# Designing a minibinder against ChsH2

The target is a bacterial ChsH2 rubredoxin-like zinc ribbon domain-containing protein.

Target sequence: MIDFSMYELKEPKISAYRCESCGTLYYPAPMVCKTCNCRRDPVTDRGWEKFDLEGPCTLLSWTRLWNLPEGYTKKNMLFGIVEFENGLRASGQLEVDEPKTGMKLVSTVVESDERPGNPVKVFVFKQ

Starting binder: GYHYEFGKELSRRLKGKPSAEDLVFLIEMIIAFLSLYPDVDIEKVTRFYMKRFGVSEENTEHIIKLLKVRFQ

Modelled complex:
Amino acid sequence: MIDFSMYELKEPKISAYRCESCGTLYYPAPMVCKTCNCRRDPVTDRGWEKFDLEGPCTLLSWTRLWNLPEGYTKKNMLFGIVEFENGLRASGQLEVDEPKTGMKLVSTVVESDERPGNPVKVFVFKQ
Amino acid sequence: GYHYEFGKELSRRLKGKPSAEDLVFLIEMIIAFLSLYPDVDIEKVTRFYMKRFGVSEENTEHIIKLLKVRFQ
């Protein structure tokens, strides 16, 4: 079963995995470790350590997506790719004034009201 | 399979007007798909799903550029 919880707004966290046999880190979770070929059982995760990917990270690349479709509360959004200290990369919205490659960021959870009357929590990268 | 489950979740989100959070979800689902099937053409897959979600060609090109950085 594919775990969609990391992609749902009601529980905004990034779940990463470590293959306990060889120590290789992954985000998102693979079905087979590419280093040692150990399989992951998605029901039990036996032999794999799940951990939250969070904290300090570095902005690798970014873009501003313009002309968001009609009905959005915002007309554009900043989107970027970050690298955490453990080498894993993730993507998400940026809350920064002037994004710059190499900028130090931290992952955080904020409340979004992009759908009026239905605020949700989202995982973002901010200064 | 993964394609079926991805298609169901995407369809659920498309029933209403998509939001910025839904676009992030789409991008993360594409990343998950590419992570499971590393031989698939990153540009082709991204364009296919972005078109279905109504994302402009301009924004799609920006997203493809970022995904290439993501998978370096």

All structures and binding effects here are computed predictions, not experimental measurements.

## Binder helices 2 and 4

Trial 1 makes the binder changes S35→K + N59→I + H62→M, and predicted affinity falls. The binder adopts a different pose. Position 35 leaves target P28 to hydrogen-bond with the backbone of target E8 and E11, while position 62 moves from target T63 to I2. Isoleucine cannot reproduce N59's side-chain hydrogen bond to the backbone of target W66, which may contribute to the loss. The starting design remains the template, the best design so far, on which the next changes are made.

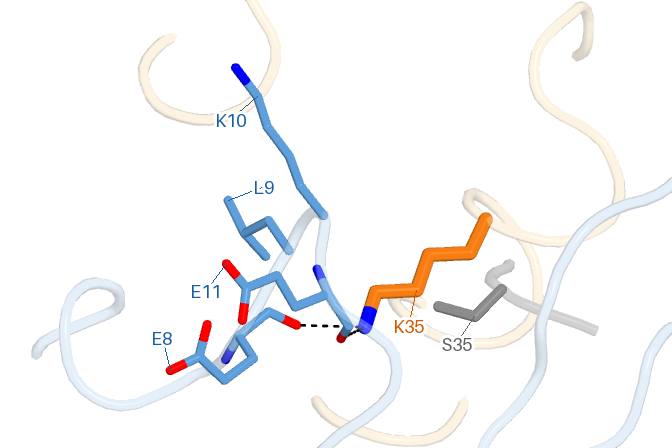
S35→K near target E8, L9 and E11, with the old binder laid onto the new pose, the old side chain gray, the new one orange and target residues blue. Each close-up shows one of several predicted models, with close polar atoms joined by dashes; the text follows the consensus of the predictions, so the two can differ.

Trial 2, E5→D + A32→R, scores about level with the template and is not kept. Position 5 loses a marginal contact with target F4, and R32 only grazes target P28, as alanine did. The longer side chain finds no new partner.

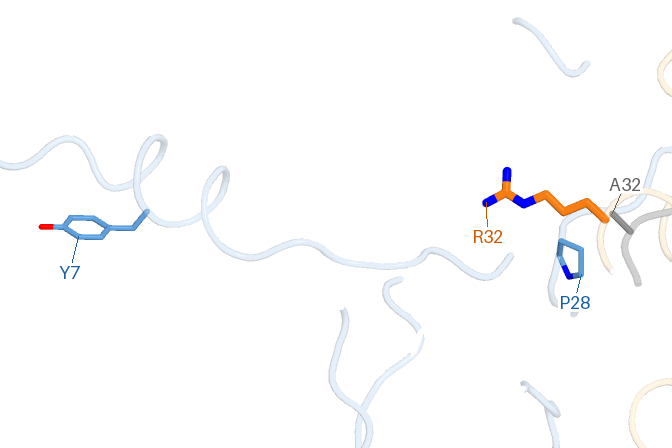
A32→R beside target Y7 and P28.

In trial 3, N59→D + L66→Q, predicted affinity rises. D59 keeps its contact with target L65 and hydrogen-bonds to the backbone of target N67 as well as W66. Q66 fills leucine's place among target S61, W62, T63, F79 and I81, adding hydrogen bonds to target S61 and the W62 backbone. Both changes seem to satisfy polar groups without giving up their packing, though their contributions cannot be separated. Both enter the template.

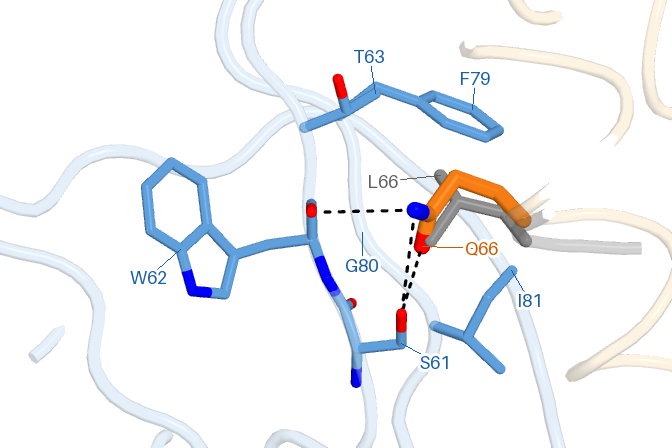
L66→Q among target S61, W62, T63, F79 and I81.

Trial 4, E21→Q + H62→K, leaves predicted affinity essentially unchanged. Q21 removes a negative charge near target E114 and touches target Y7. K62 stays against target T63 while reaching target L65 and hydrogen-bonding to the R64 backbone. These attractive-looking contacts bring no net benefit, and the template stands.

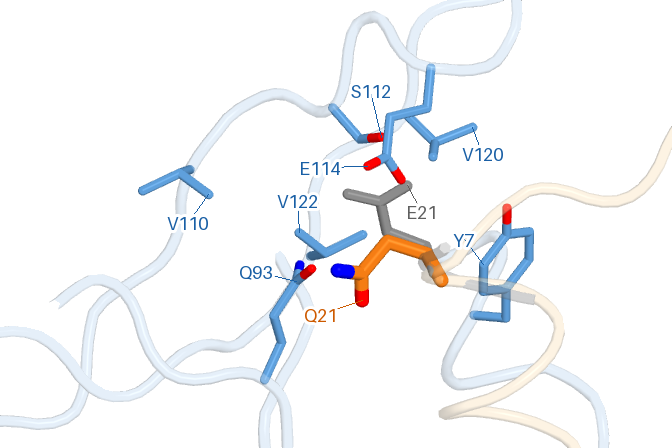
E21→Q near target Y7, Q93, E114 and V122.

Trial 5, K15→W + I27→F, is predicted to impair binding and is dropped. Neither residue at position 15 holds a lasting target contact. F27 extends beyond target F79 to I81 and S91, while binder R70 loses its hydrogen bond to the backbone of target Y27. The ring may crowd an already well-fitted region, although the tryptophan could also be responsible.

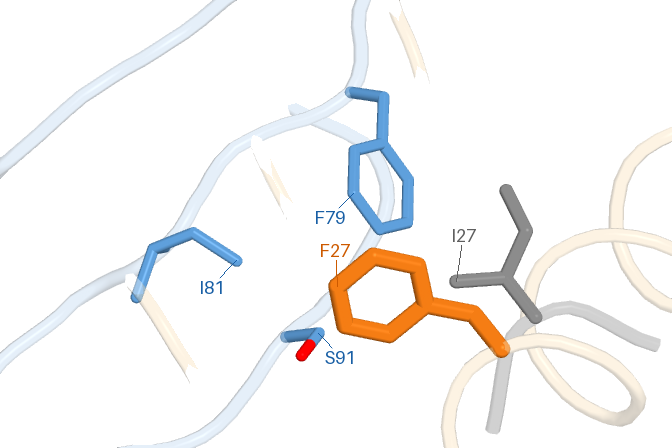
I27→F beside target F79, I81 and S91.

## The binder loop before helix 2

With S11→E + P18→K, trial 6 scores above the template and replaces it. Position 11 has no stable target partner before or after. K18 keeps proline's contact with target Y72 and adds backbone-to-backbone hydrogen bonds with target G71 and T73, while binder A20 settles against target M77. Proline is rigid and lacks a backbone NH, so its removal may matter more than lysine's charge.

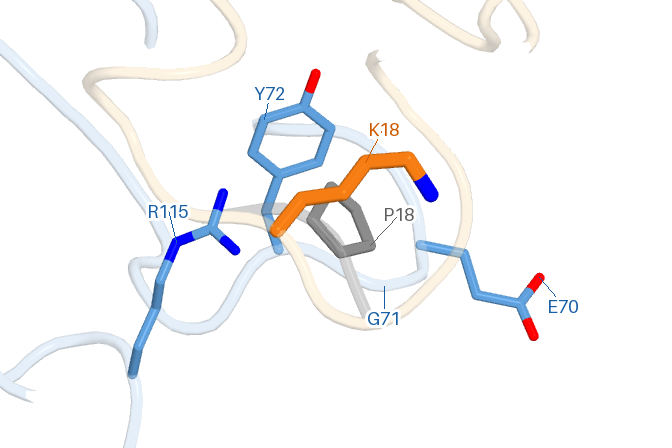
P18→K near target E70, G71, Y72 and R115.

Trial 7 introduces K18→V + S19→E, and predicted affinity falls sharply. No reliable pose emerges, so the new contacts cannot be read. In the template, S19 lies against target E114, where a glutamate could be repelled, and branched valine might disfavor the loop shape around position 18. Neither change is kept.

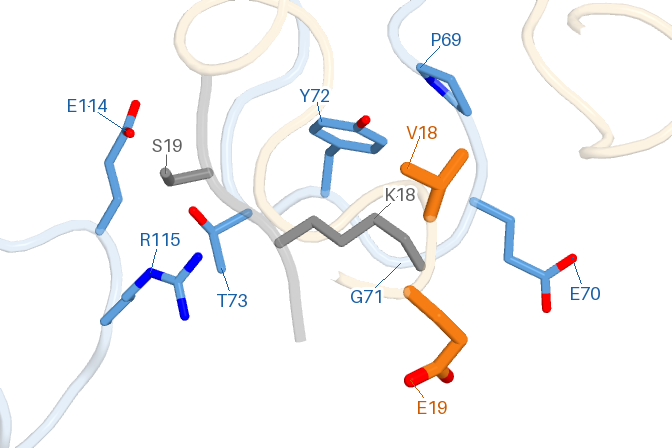
K18→V + S19→E laid onto the earlier design's pose, near target G71, Y72, T73 and E114.

## Along binder helix 2 and the ends of helix 4

Trial 8, E21→Q + F33→L + L36→E, is predicted to improve binding and becomes the template. Q21 stays against target V122 and gains a hydrogen bond to target Q93. L33 meets target I2, where phenylalanine had no consistent contact, and binder F6 joins it there. E36 rests on target M31, which leucine only brushed. E21→Q brought no net gain in trial 4, so the benefit may come from the other changes or from glutamine's new setting.

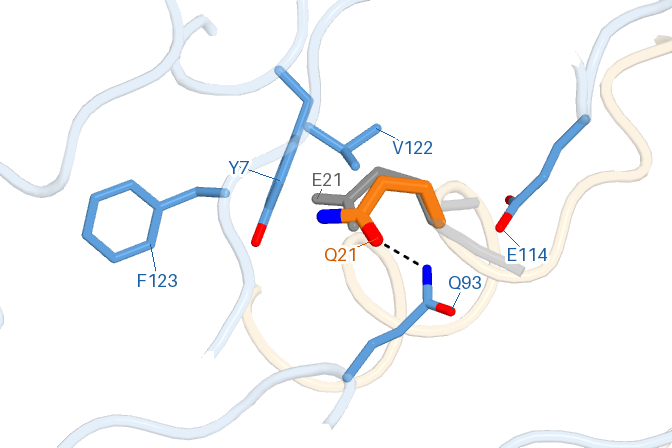
E21→Q with target Y7, Q93, E114 and V122.

Trial 9, K18→N + R70→E, scores below the template and is set aside. E70 forms a salt bridge with target R89 and a hydrogen bond to target S61, but gives up arginine's bonds to the backbone of target Y27 and R89. Position 18 switches its hydrogen bond from the backbone of target E70 to G71, and binder V24 loses target F79. The salt bridge apparently does not repay these losses.

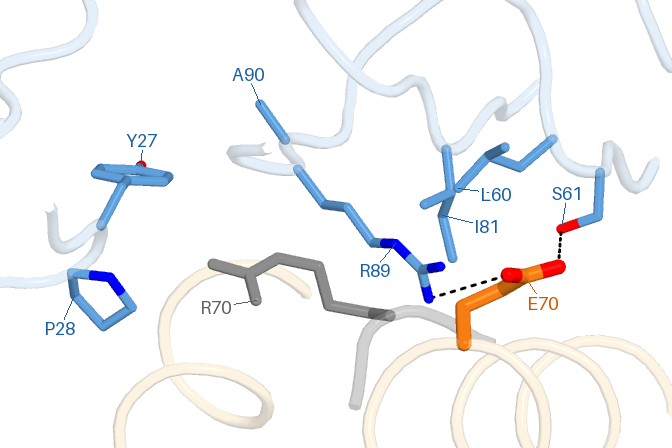
R70→E among target Y27, S61, I81 and R89.

For E9→R + D59→E in trial 10, predicted affinity falls, and the template stays. R9 still touches target F4, and E59 retains aspartate's contacts with target L65, W66 and N67, so the local contacts do not explain the result. Elsewhere, binder R13 leaves target F4, and binder K18 loses its bond to the backbone of target E70.

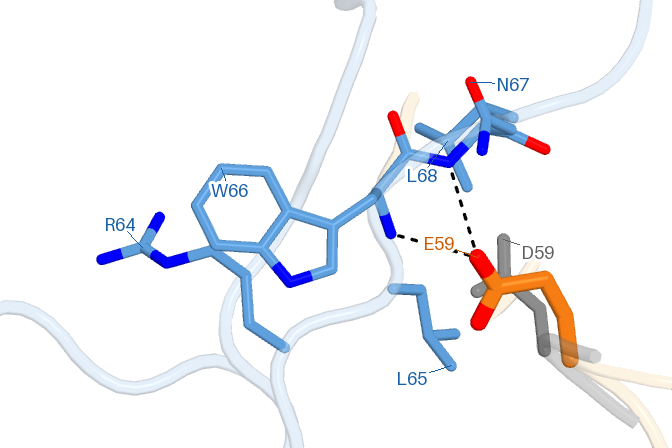
D59→E beside target L65, W66 and N67.

Trial 11, S35→T + F53→V, is predicted to impair binding and is discarded. T35 touches target P30 in addition to P28, and position 53 skims target P69 either way. Farther off, binder E5 and R13 gain contacts, while binder F6, K18 and L23 lose interactions with target I2, E70 and M77, respectively. Those losses may outweigh the gains.

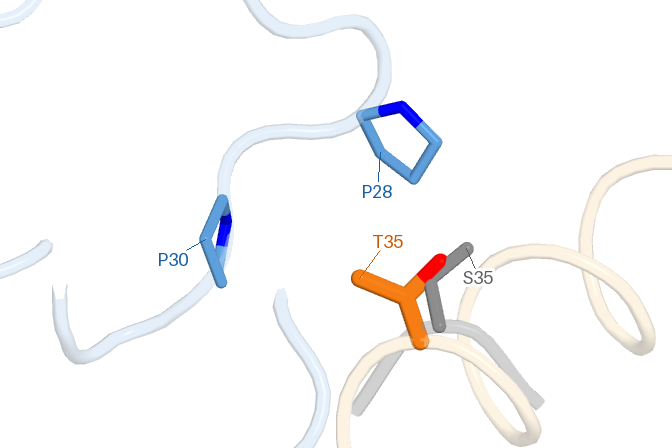
S35→T beside target P28 and P30.

Trial 12 combines Q21→F + F25→W + I63→L and scores below the template, which is retained. F21 lies against target V110, S112 and V122 but loses the hydrogen bond to target Q93. Position 25 moves from target Y7 to V120, and position 63 from target L65 to F79. The pose shifts, and binder F6 and E9 leave target F4. The larger rings may fit only by displacing the binder.

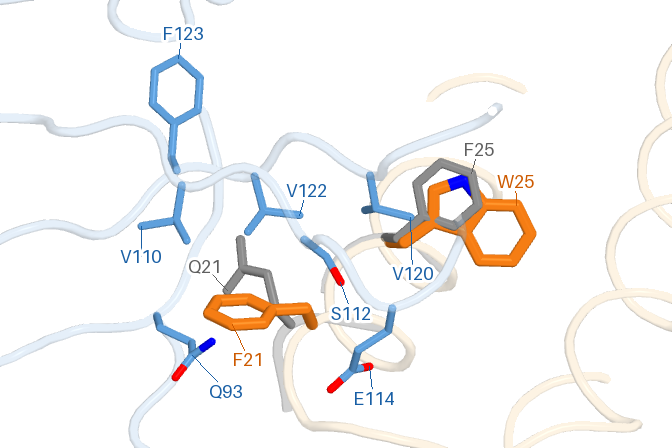
Q21→F + F25→W near target Q93, V110, S112, V120 and V122.

In trial 13, E9→Q + Q21→M, predicted affinity falls, so neither change is carried forward. Position 9 remains on target F4. M21 touches target V120 as well as V122, but lacks glutamine's bond to target Q93. Together with trial 12, this suggests that a polar group at position 21 is worth more than extra hydrophobic surface, though neither trial isolates it.

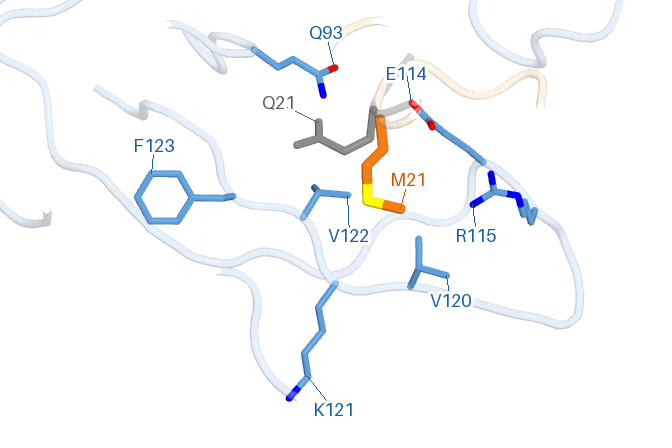
Q21→M near target Q93, V120 and V122.

## The target surface from S61 to F79

Trial 14, E36→L + Q66→L, scores far below the template and is not adopted. Both positions return to their starting leucines. L66 touches the same target residues as glutamine without hydrogen-bonding to target S61 or W62, and L36 makes only glancing contact with target A29 and M31. Binder F6 and R13 also leave target F4. As in trial 3, the polar bonds at position 66 look valuable, but position 36 may share in the effect.

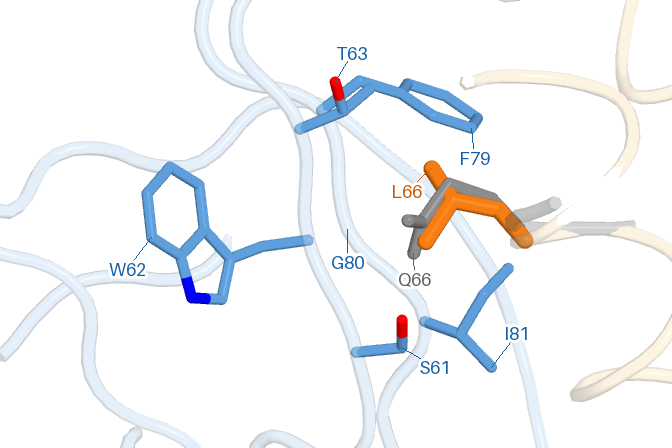
Q66→L among target S61, W62, T63, F79 and I81.

Trial 15, V55→G + I63→V, is predicted to impair binding, leaving the template in place. G55 loses a faint contact with target P69, while V63 still reaches target L65. Binder K18 again loses its bond to target E70. The contacts explain little here, although a more flexible loop or looser packing could contribute.

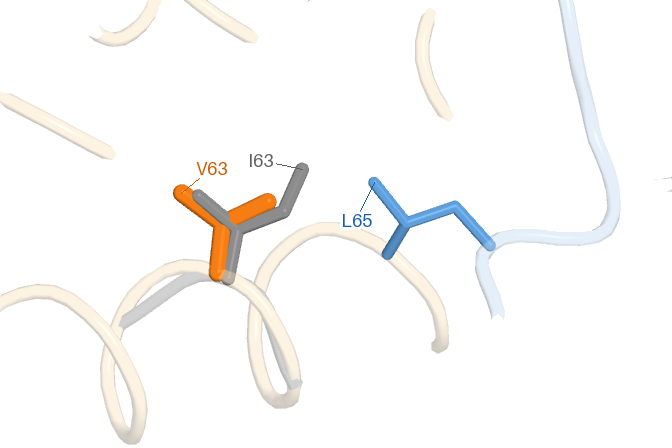
I63→V beside target L65.

With E9→L + H62→F + Q66→R in trial 16, predicted affinity falls steeply. The binder docks differently: F62 and R66 abandon the strand around target T63 for target F4, and L9 moves the opposite way. R66 forms a salt bridge with target E8. Arginine may be too long for glutamine's site, but any of the changes could drive the rearrangement. None is kept.

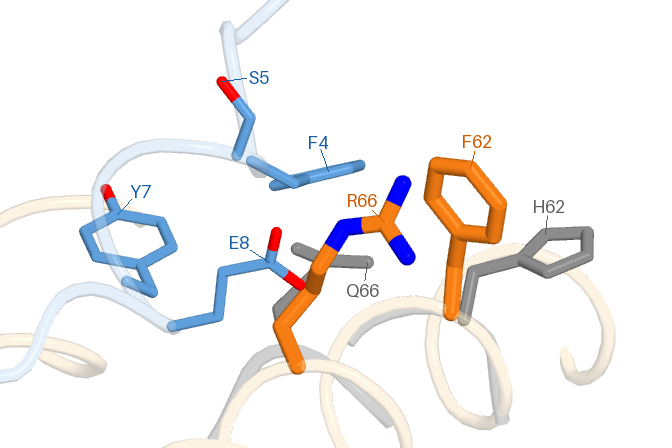
Q66→R + H62→F near target F4, S5, Y7 and E8, with the old binder laid onto the new pose.

Trial 17, L23→R + V24→Y, scores far below the template and is rejected. In the template, L23 and V24 both lie against target M77, and V24 also meets target F79. Afterward the pose shifts, R23 touches target P69, Y24 has no settled partner, and binder K18 loses its hold on target E70, G71 and Y72. A charge and a bulky ring probably fit poorly on this hydrophobic patch.

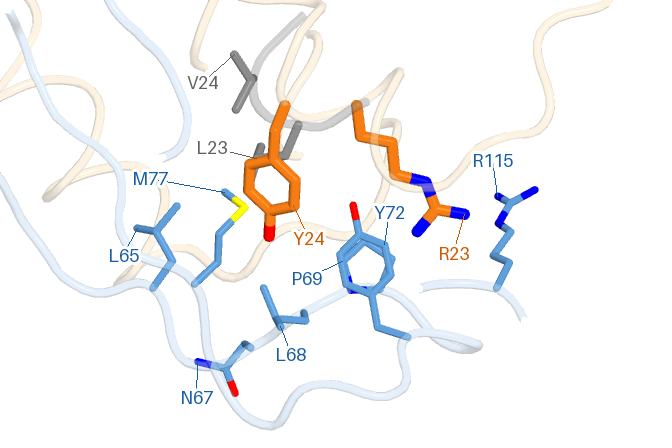
L23→R + V24→Y near target P69, Y72 and M77.

## The interface as a whole

The best design is the template from trial 8, whose predicted affinity is far above that of the start. It has a confidently modelled interface and carries S11→E + P18→K + E21→Q + F33→L + L36→E + N59→D + L66→Q.

Final binder: GYHYEFGKELERRLKGKKSAQDLVFLIEMIIALLSEYPDVDIEKVTRFYMKRFGVSEEDTEHIIKQLKVRFQ

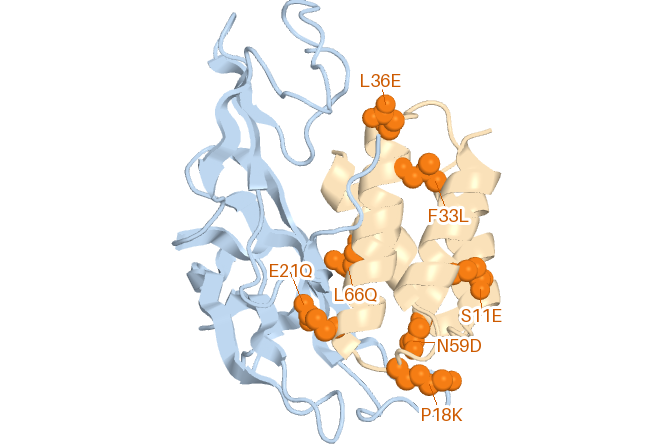
The final complex, with the target pale blue, the binder pale orange and side chains that differ from the start as orange spheres.

The predictions favor compact hydrophobic contacts surrounded by well-placed hydrogen bonds. Because every trial combines changes, preferences at single positions remain inferences.

On binder helix 2, they favor aliphatic L23, V24 and I27 against the target's M77 and F79 patch, glutamine at 21 toward target Q93, leucine at 33 against target I2, and glutamate at 36 along target M31. Binder E28 hydrogen-bonds to target Y27 and S91, and binder D22 pairs with target R115, although neither is varied.

On helix 4, they favor side chains that hydrogen-bond to the target's backbone while fitting against its surface: aspartate at 59 for target W66 and N67, glutamine at 66 for target W62 and the S61 side chain, and arginine at 70 for target Y27 and R89. In the binder loop, they favor lysine over proline at 18, beside target Y72.

They disfavor large rings at binder positions 21, 24 and 27, a positive charge at 23, an acid at 19 next to target E114, and trading the hydrogen bonds at 21, 59 or 66 for hydrophobic contact alone.